Researcher: The target is guanylate kinase from Enterobacterales: MPNKMILIISGPSGAGKNTCIKQILKKCSDARFITPFTTRTKRHDETNDKDYHFISHDDFLKSYNKKEIIDWDYTLNNYYGFFKTDFENDSNILITHALAKMALRMKSNQLKNCITIFIEPLDVKETQQRITLRDHSKKDLEIRLQHGVDELVHKNLFDYSFISFSSQDTANDIVALIEDLKKS

The starting antibody Fv, numbered sequentially along each chain, is: VH: EVQLVESGGGLVRPGRSLRLSCTVSGFTVRNHAMSWVRQAPGKGLEWISFIEISEDGDTKEYAASVKGRFTISRDDSKNIAYLQMNSLKTEDTAVYYCTRRAKGVDLFNRGFGFDVWGQGTTVTVSS VL: DIQMTQSPSSLSASVGDRVTITCRTSQDVMGMLAWYQQKPGKAPKLLIFDVTNLHTGVPSRFSGSGSGTVFTLTISSLQPEDFAAYYCQQSVFGKSTFGQGTRLEIK

In silico complex, binder last:
């Protein structure tokens, strides 16, 4: 059927992507989250198979060799990506987040009806505060800010971009976009 | 101008220790995976260690030939990478190169290659 | 560990020849493969990264291809400065392995 759409949201750490996605899912009952995989260690506040499929390096290699992976990327000594089976969902709207380069590659090569959305924080000070509230190390803050700069390199290739004043406002804007796209 | 300069090589007896330094300029050592690669006289290239920043601090790996004897480290404030070599053997005689992994900024490249190398420093382990 | 085998181990060629060097891996390296040139007494020089990507400043006569476990480096028209040793390298999971090398000598 027409009108199935896949939304991939990218943006630097501290932009509020996860909070924004949770609010969109609450407002769009026909939307489902596509869980990415990662090889990094699960954080205390994360849940396996909800936030990520947390897998080992060996599990990643096995899945790669079995052709079970749509795409993947490597950063901070860890792999991130998506399993093909996670996209075999019949929901009209599929939503996930991804590293910016991977979102753009997946749209170009692998996924039909894919919409890429970039969320950018309003300013650097607010981004630092959001990261600091989540991460308690000054060294970790420097690492995440640099990773955020790297994510911005490809911002202009995204279908839509939003400057985040708050995660709620950004979620409302994206829901409005979804409703507009349904009418097309 | 990106440069890597190795130092600290020399002649040492078996069982002794030596520390190599890799002085980095033109980039921040923390922002790249850094590796040591050695080449014994008349032989090919052998990767021996890397250090890369990760979410849990630094990730370090070693080739089986040096694991337990060599330690890689990094001083971010001085922009230097180190290789501490303990319990040296005659088989460790080589030119030791410091190198960095490229960063892939393009959409389709991931940067899996060592794009900058030092001139090397020679370690000779002999009785 | 992933084993890397280059062929040939050495070859002789003339200026202007087309040269191909093959690298075989013991398992799929997910495109994490690079090629290096090394002249006597010098550090290695990156030629190709990510299988096909030419490093900055490397002449266009160098090219890389392959996938899975078999990869090739091609020099389309050999120049006098190309006589050197050549190495392939994989870096799956950050660990690296180099091939044993190929010496390219002037005929």
């Amino acid at each position: 059927m027409p009108n199935k759409m896949i939304l991939i949201i990218s943006g630097p750490s501290g932009a509020g992507k996860n909070t924004c996605i949770k609010q969109i899912l609450k407002k769009c009952s026909d939307a489902r989250f596509i869980t990415p995989f990662t090889t990094r260690t699960k954080r205390h506040d994360e849940t396996n198979d909800k936030d990520y499929h947390f897998i080992s390096h060996d599990d990643f290699l096995k899945s790669y060799n079995k052709k079970e992976i749509i795409d993947w990327d490597y950063t901070l000594n860890n792999y991130y990506g998506f399993f093909k089976t996670d996209f075999e969902n019949d929901s009209n709207i599929l939503i996930t987040h991804a590293l910016a380069k991977m979102a753009l590659r997946m749209k170009s090569n692998q996924l039909k009806n894919c919409i890429t959305i970039f969320i950018e924080p309003l300013d650097v000070k607010e981004t630092q505060q959001r990261i600091t509230l989540r991460d308690h190390s000054k060294k970790d803050l420097e690492i995440r800010l640099q990773h955020g700069v790297d994510e911005l390199v490809h911002k202009n290739l995204f279908d839509y971009s939003f400057i985040s004043f708050s995660s709620q406002d950004t979620a409302n804007d994206i829901v409005a976009l979804i409703e507009d796209l349904k009418k097309s | 101008e990106v440069q890597l300069v190795e130092s600290g090589g020399g002649l040492v007896r078996p069982g002794r220790s030596l520390r190599l330094s890799c002085t980095v300029s033109g980039f921040t050592v923390r922002n790249h995976a850094m590796s040591w690669v050695r080449q014994a006289p008349g032989k090919g290239l052998e990767w021996i260690s890397f250090i890369e920043i990760s979410e849990d601090g630094d990730t370090k790996e070693y080739a089986a030939s040096v694991k337990g004897r060599f330690t890689i480290s990094r001083d971010d404030s001085k922009n230097i990478a180190y290789l501490q070599m303990n319990s040296l053997k005659t088989e460790d005689t080589a030119v030791y190169y410091c190198t960095r992994r490229a960063k892939g900024v393009d959409l389709f490249n991931r940067g899996f290659g060592f794009d900058v190398w030092g001139q090397g420093t020679t370690v000779t382990v002999s009785s | 560990d992933i084993q890397m085998t280059q062929s040939p181990s050495s070859l002789s060629a003339s200026v202007g020849d087309r040269v191909t060097i093959t690298c075989r891996t013991s398992q799929d390296v997910m495109g994490m493969l690079a090629w290096y040139q090394q002249k006597p007494g010098k550090a290695p020089k990156l030629l190709i990264f990510d299988v096909t990507n030419l490093h900055t400043g490397v002449p266009s006569r160098f090219s890389g291809s392959g996938s899975g476990t078999v990869f090739t480096l091609t020099i389309s028209s050999l120049q006098p400065e190309d006589f050197a040793a050549y190495y392939c390298q994989q870096s799956v999971f950050g660990k690296s392995t180099f091939g044993q090398g190929t010496r390219l000598e002037i005929k």

Modeller: Every structure and binding outcome here is a prediction, with no measured affinity behind it.

Researcher: How do VH E55->S and VH G104->V together affect the favourability of binding?

Modeller: It is predicted to go down. VH E55 in CDR-H2 forms salt bridges with target R40, R43 and R144, which neutral serine cannot replace. VH V104 in CDR-H3 keeps the backbone hydrogen bond to target K101. The lost charge pairs may matter, but the substitutions aren't separated.

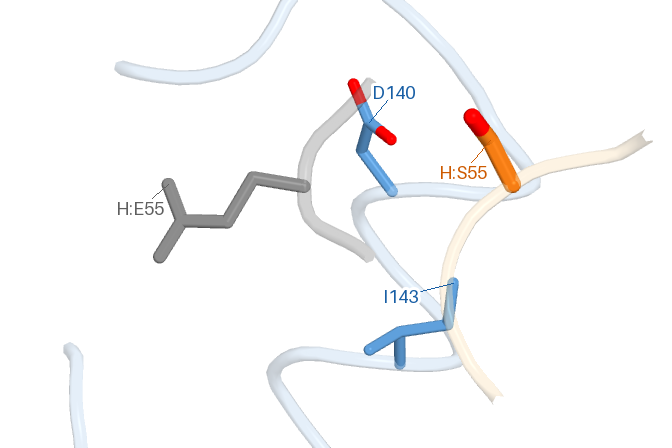
VH E55->S near target D140 and I143, with the old side chain gray, the new one orange and target residues blue. In every panel, a dashed line is a polar contact in that particular model; a bond that most other predictions lack is treated as absent in the text.

Researcher: Does VH V29->F impair binding?

Modeller: Yes, severely, in the prediction. Neither side chain at this CDR-H1 position holds a target contact, yet VH I53 loses target I143, and VH E55 loses target R43 and R144. The bulky ring may disturb neighbouring loops.

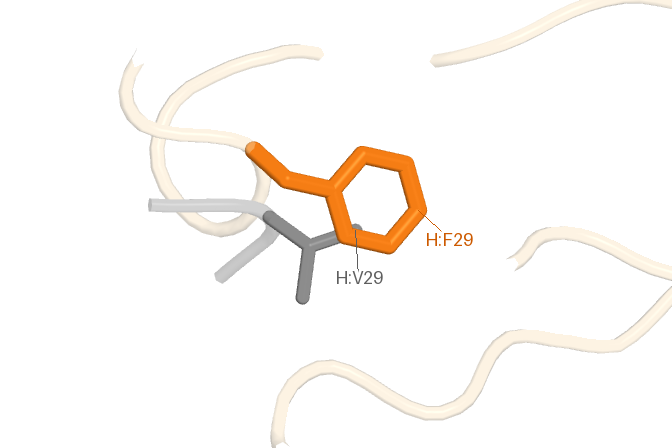
VH V29->F, with no target residue close enough to draw.

Researcher: Where does VH I53->Q land relative to the starting design?

Modeller: Below it, as modelled. Isoleucine in CDR-H2 rests against target I143, whereas polar glutamine only grazes target L76. The pose shifts and VH R30 loses its salt bridge to target E142, suggesting that the hydrophobic contact helps seat the antibody.

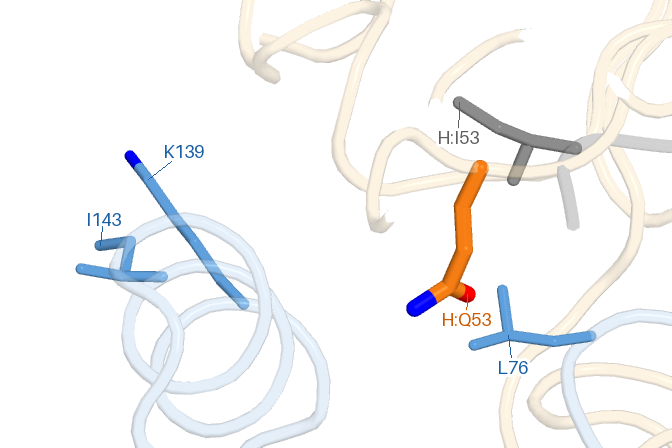
VH I53->Q with target L76, K139 and I143.

Researcher: Would VH N31->Y with VH E55->F help or hurt?

Modeller: Help, the prediction says, so this mutant becomes the current lead. In CDR-H1, asparagine only brushes target Q146, while tyrosine lies against target I143. VH F55 trades the salt bridges for packing against target L76, D140, I143 and R144, plus a backbone hydrogen bond to target N77. Covering this partly hydrophobic patch plausibly helps, though neither ring can yet take the credit.

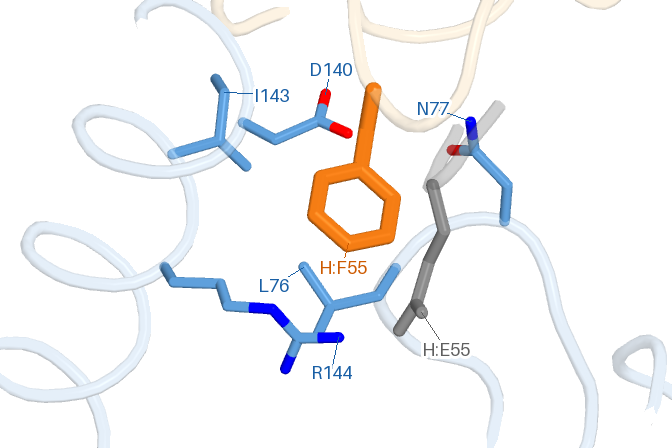
VH E55->F with target L76, N77, D140, I143 and R144.

Researcher: Does VL M32->L cost us any binding?

Modeller: No, it gains predicted binding and joins the current lead. Methionine in CDR-L1 touches target W72 and Y79; leucine keeps only W72, and some VH contacts go too. The contacts don't explain the gain.

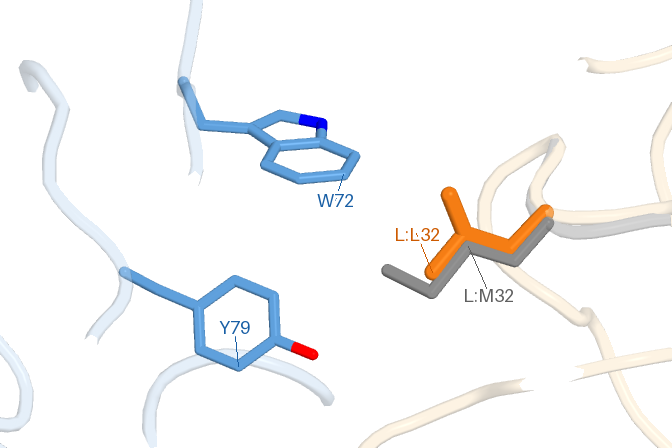
VL M32->L with target W72 and Y79.

Researcher: Do VH Y31->Q and VH D56->N leave binding intact?

Modeller: No, they are expected to impair it. Glutamine scarcely reaches target I143 and Q146, which tyrosine now covers. VH N56 in CDR-H2 removes a like charge beside target D140 and keeps the backbone hydrogen bond, so the lost ring is the likelier cause.

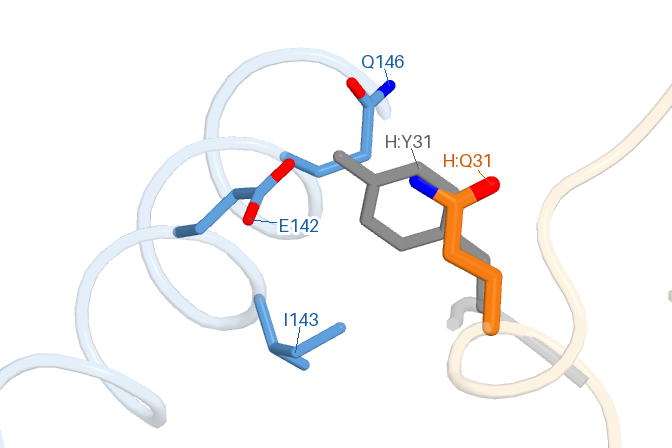
VH Y31->Q with target E142, I143 and Q146.

Researcher: What happens to binding with VH S54->T and VL F93->T?

Modeller: Predicted favourability falls sharply. VH T54 in CDR-H2 turns a marginal contact into packing against target L76. But VL F93 in CDR-L3 nestles among target H57, F60, L61 and Y79, with a backbone hydrogen bond to Y79, and threonine hardly reaches them. It is probably too small, although contacts also vanish around VH CDR-H1 and CDR-H2.

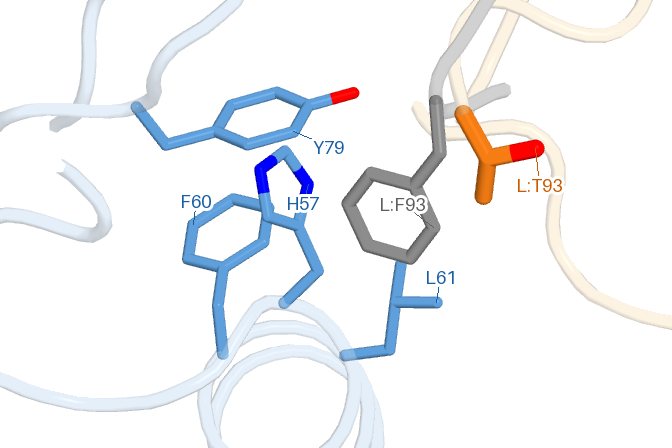
VL F93->T with target H57, F60, L61 and Y79.

Researcher: Do VH R30->N and VL F93->Y impair binding?

Modeller: Yes, by prediction. Asparagine in CDR-H1 forfeits arginine's salt bridge to target E142 and its packing against target I143. VL Y93 gains a hydrogen bond to target H57 but leaves target F60 and L61. Either loss could be responsible.

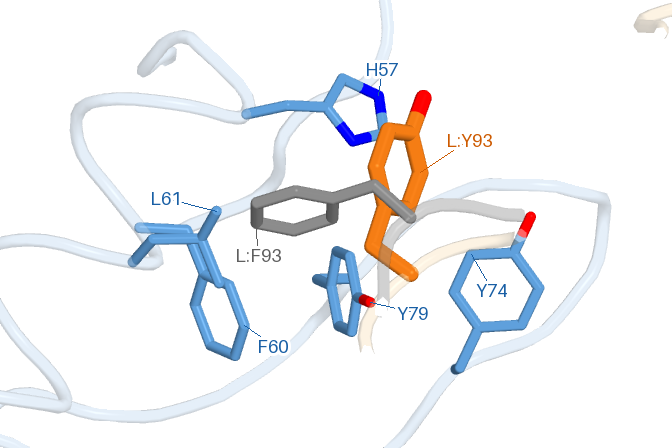
VL F93->Y with target H57, F60, L61, Y74 and Y79.

Researcher: Where does the mutant with VH Y31->S and VL M30->V land?

Modeller: Far below the current lead in predicted binding. Serine gives up most of the contact with target I143 and Q146. In CDR-L1, VL M30 spans target F60, L61, Y64 and W72, and shorter valine misses L61. Both substitutions remove packing.

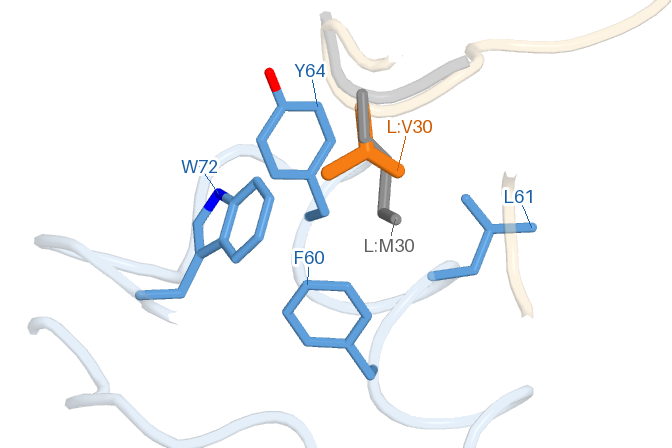
VL M30->V with target F60, L61, Y64 and W72.

Researcher: Would VH Y31->N alone help or hurt?

Modeller: It is predicted to hurt badly. The original asparagine merely skims target I143 and loses Q146. This isolates tyrosine's contribution, which probably comes from laying a broad ring over those residues.

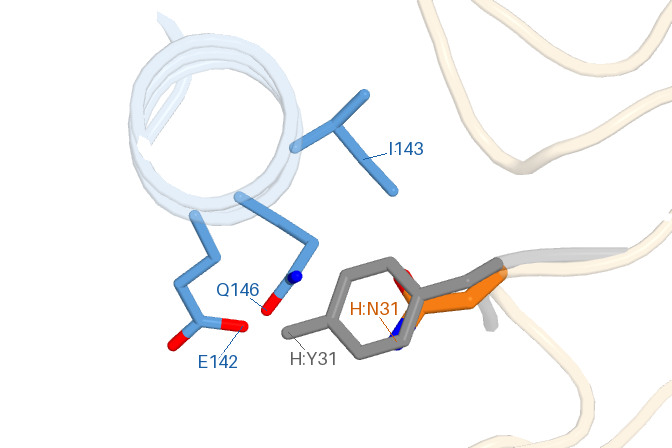
VH Y31->N with target E142, I143 and Q146.

Researcher: Do VH G104->N and VL F93->Y cost us anything?

Modeller: Yes, computed binding drops. VH G104 is only just touching target K101 in the current lead, and asparagine restores the backbone hydrogen bond. VL Y93, however, loses target H57 and F60. Both mutants carrying it lose F60, hinting that the hydroxyl fits poorly, but neither tests it alone.

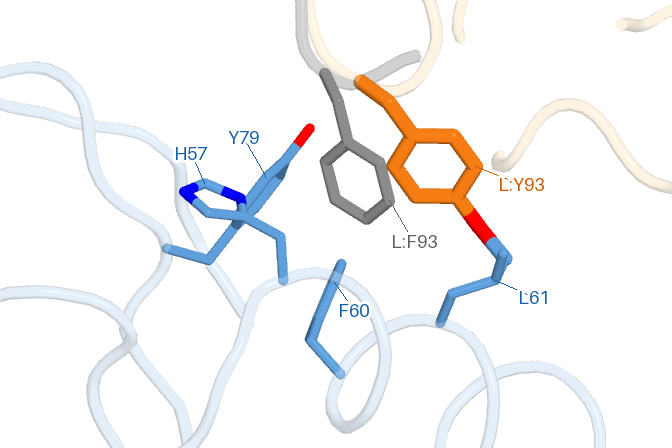
VL F93->Y with target H57, F60, L61 and Y79.

Researcher: Do VH D106->E and VL F93->M leave binding intact?

Modeller: No, modelled binding weakens. Either acid in CDR-H3 makes only glancing contact near target K101. Methionine retains target H57, F60 and Y79, but loses L61 and the backbone hydrogen bond. A flexible chain may fill this site less well than a ring.

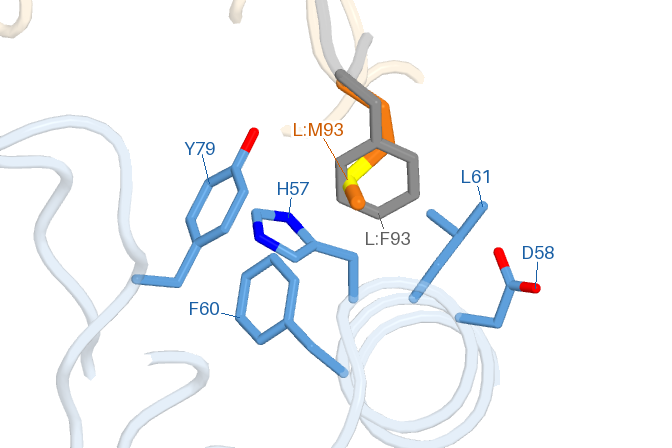
VL F93->M with target H57, D58, F60, L61 and Y79.

Researcher: How does VL M30->V by itself affect binding?

Modeller: Predicted favourability goes down steeply. Valine again keeps target F60, Y64 and W72 but misses L61, and contacts gained elsewhere don't compensate. Methionine's long, unbranched reach seems important.

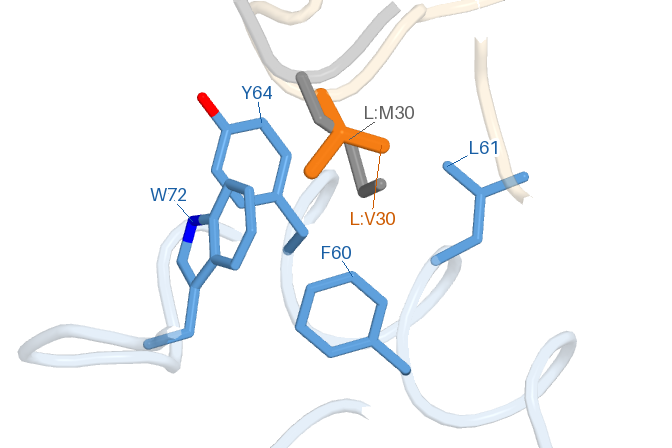
VL M30->V with target F60, L61, Y64 and W72.

Researcher: Does VH R110->I impair binding?

Modeller: Yes, it is predicted to. Despite the like charge of target R105 nearby, this CDR-H3 arginine forms a salt bridge with target D71, lies against target W72 and hydrogen-bonds to its backbone. Isoleucine holds no contact, and VH L107 loses target K101, L104 and R105, so arginine may also position the loop.

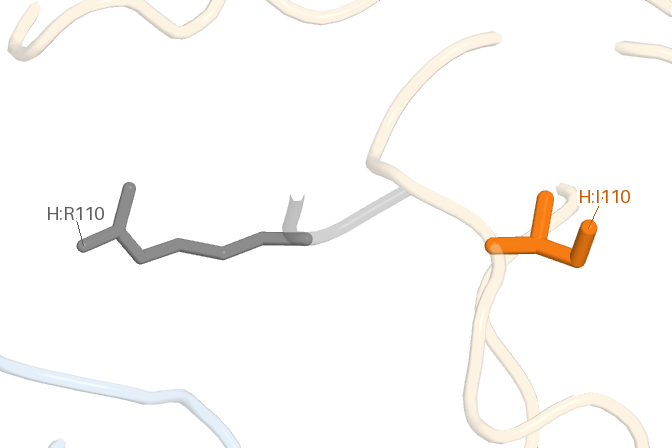
VH R110->I, with no target residue close enough to draw.

Researcher: Where do VH G104->S and VL G94->N put us?

Modeller: Above the current lead in the prediction, so both carry forward. VH S104 regains the backbone hydrogen bond to target K101. In CDR-L3, VL N94 hydrogen-bonds to target Y74, where glycine has no lasting contact. Valine and asparagine at VH 104 also make the K101 bond in weaker mutants, so it doesn't guarantee a gain, and the credit stays unassigned.

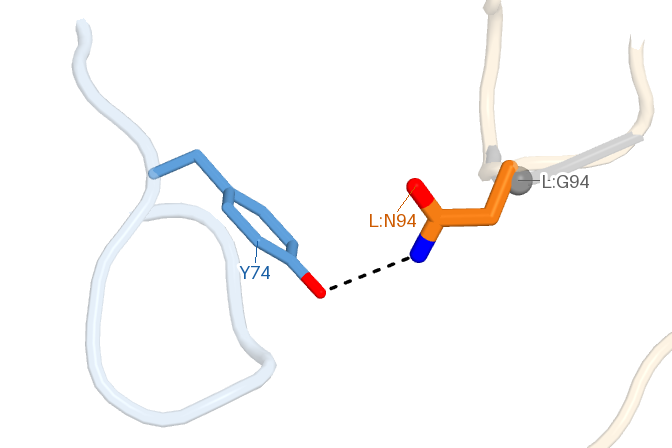
VL G94->N with target Y74.

Researcher: Would VH F55->N help or hurt?

Modeller: Neither, really; predicted binding is on par, and phenylalanine stays. Asparagine keeps only target L76, losing D140, I143, R144 and the bond to N77. VH S104 also loses its K101 bond, while VH D56 gains a salt bridge to target R144, which may compensate. The ring appears dispensable here.

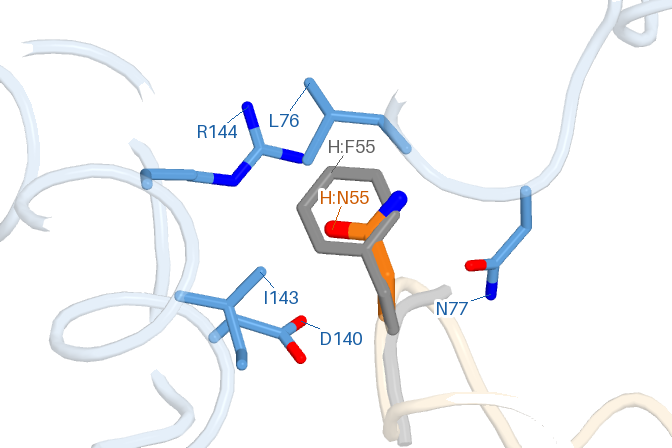
VH F55->N with target L76, N77, D140, I143 and R144.

Researcher: Which design is best overall?

Modeller: The one carrying VH N31->Y, VH E55->F, VH G104->S, VL M32->L and VL G94->N. It is predicted to bind far better than the start, with a confidently modelled interface: VH: EVQLVESGGGLVRPGRSLRLSCTVSGFTVRYHAMSWVRQAPGKGLEWISFIEISFDGDTKEYAASVKGRFTISRDDSKNIAYLQMNSLKTEDTAVYYCTRRAKSVDLFNRGFGFDVWGQGTTVTVSS VL: DIQMTQSPSSLSASVGDRVTITCRTSQDVMGLLAWYQQKPGKAPKLLIFDVTNLHTGVPSRFSGSGSGTVFTLTISSLQPEDFAAYYCQQSVFNKSTFGQGTRLEIK

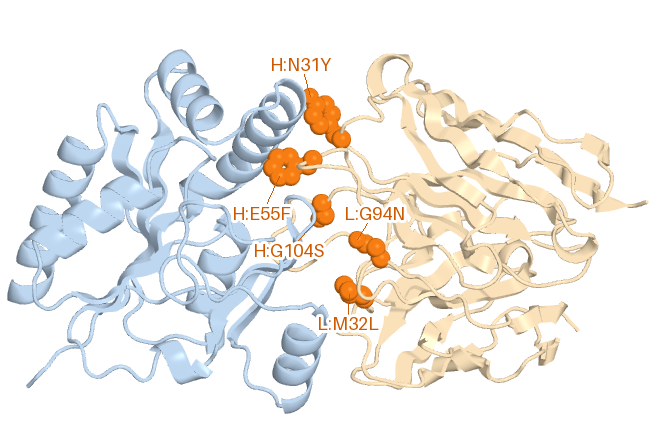
The final complex, with the target pale blue, the binder pale orange and side chains that differ from the start as orange spheres.

Researcher: What does this target want from a binder?

Modeller: The predictions favor an aromatic ring at VH 31 over target I143 and Q146, hydrophobic isoleucine at VH 53, and long methionine at VL 30 reaching target L61. They favor arginine at VH 110 against target D71 and W72, and leucine over methionine at VL 32.

From paired substitutions, and so less certainly, they favor phenylalanine at VL 93 among target H57, F60, L61 and Y79, arginine at VH 30 facing target E142, and serine at VH 104 together with asparagine at VL 94. VH 55 accepts either phenylalanine or asparagine. The predictions argue against shortening the packing side chains at VH 31 and VL 30, making VH 53 polar, removing the VH 110 arginine, or putting a bulky ring at VH 29, even though it has no steady contact with the target.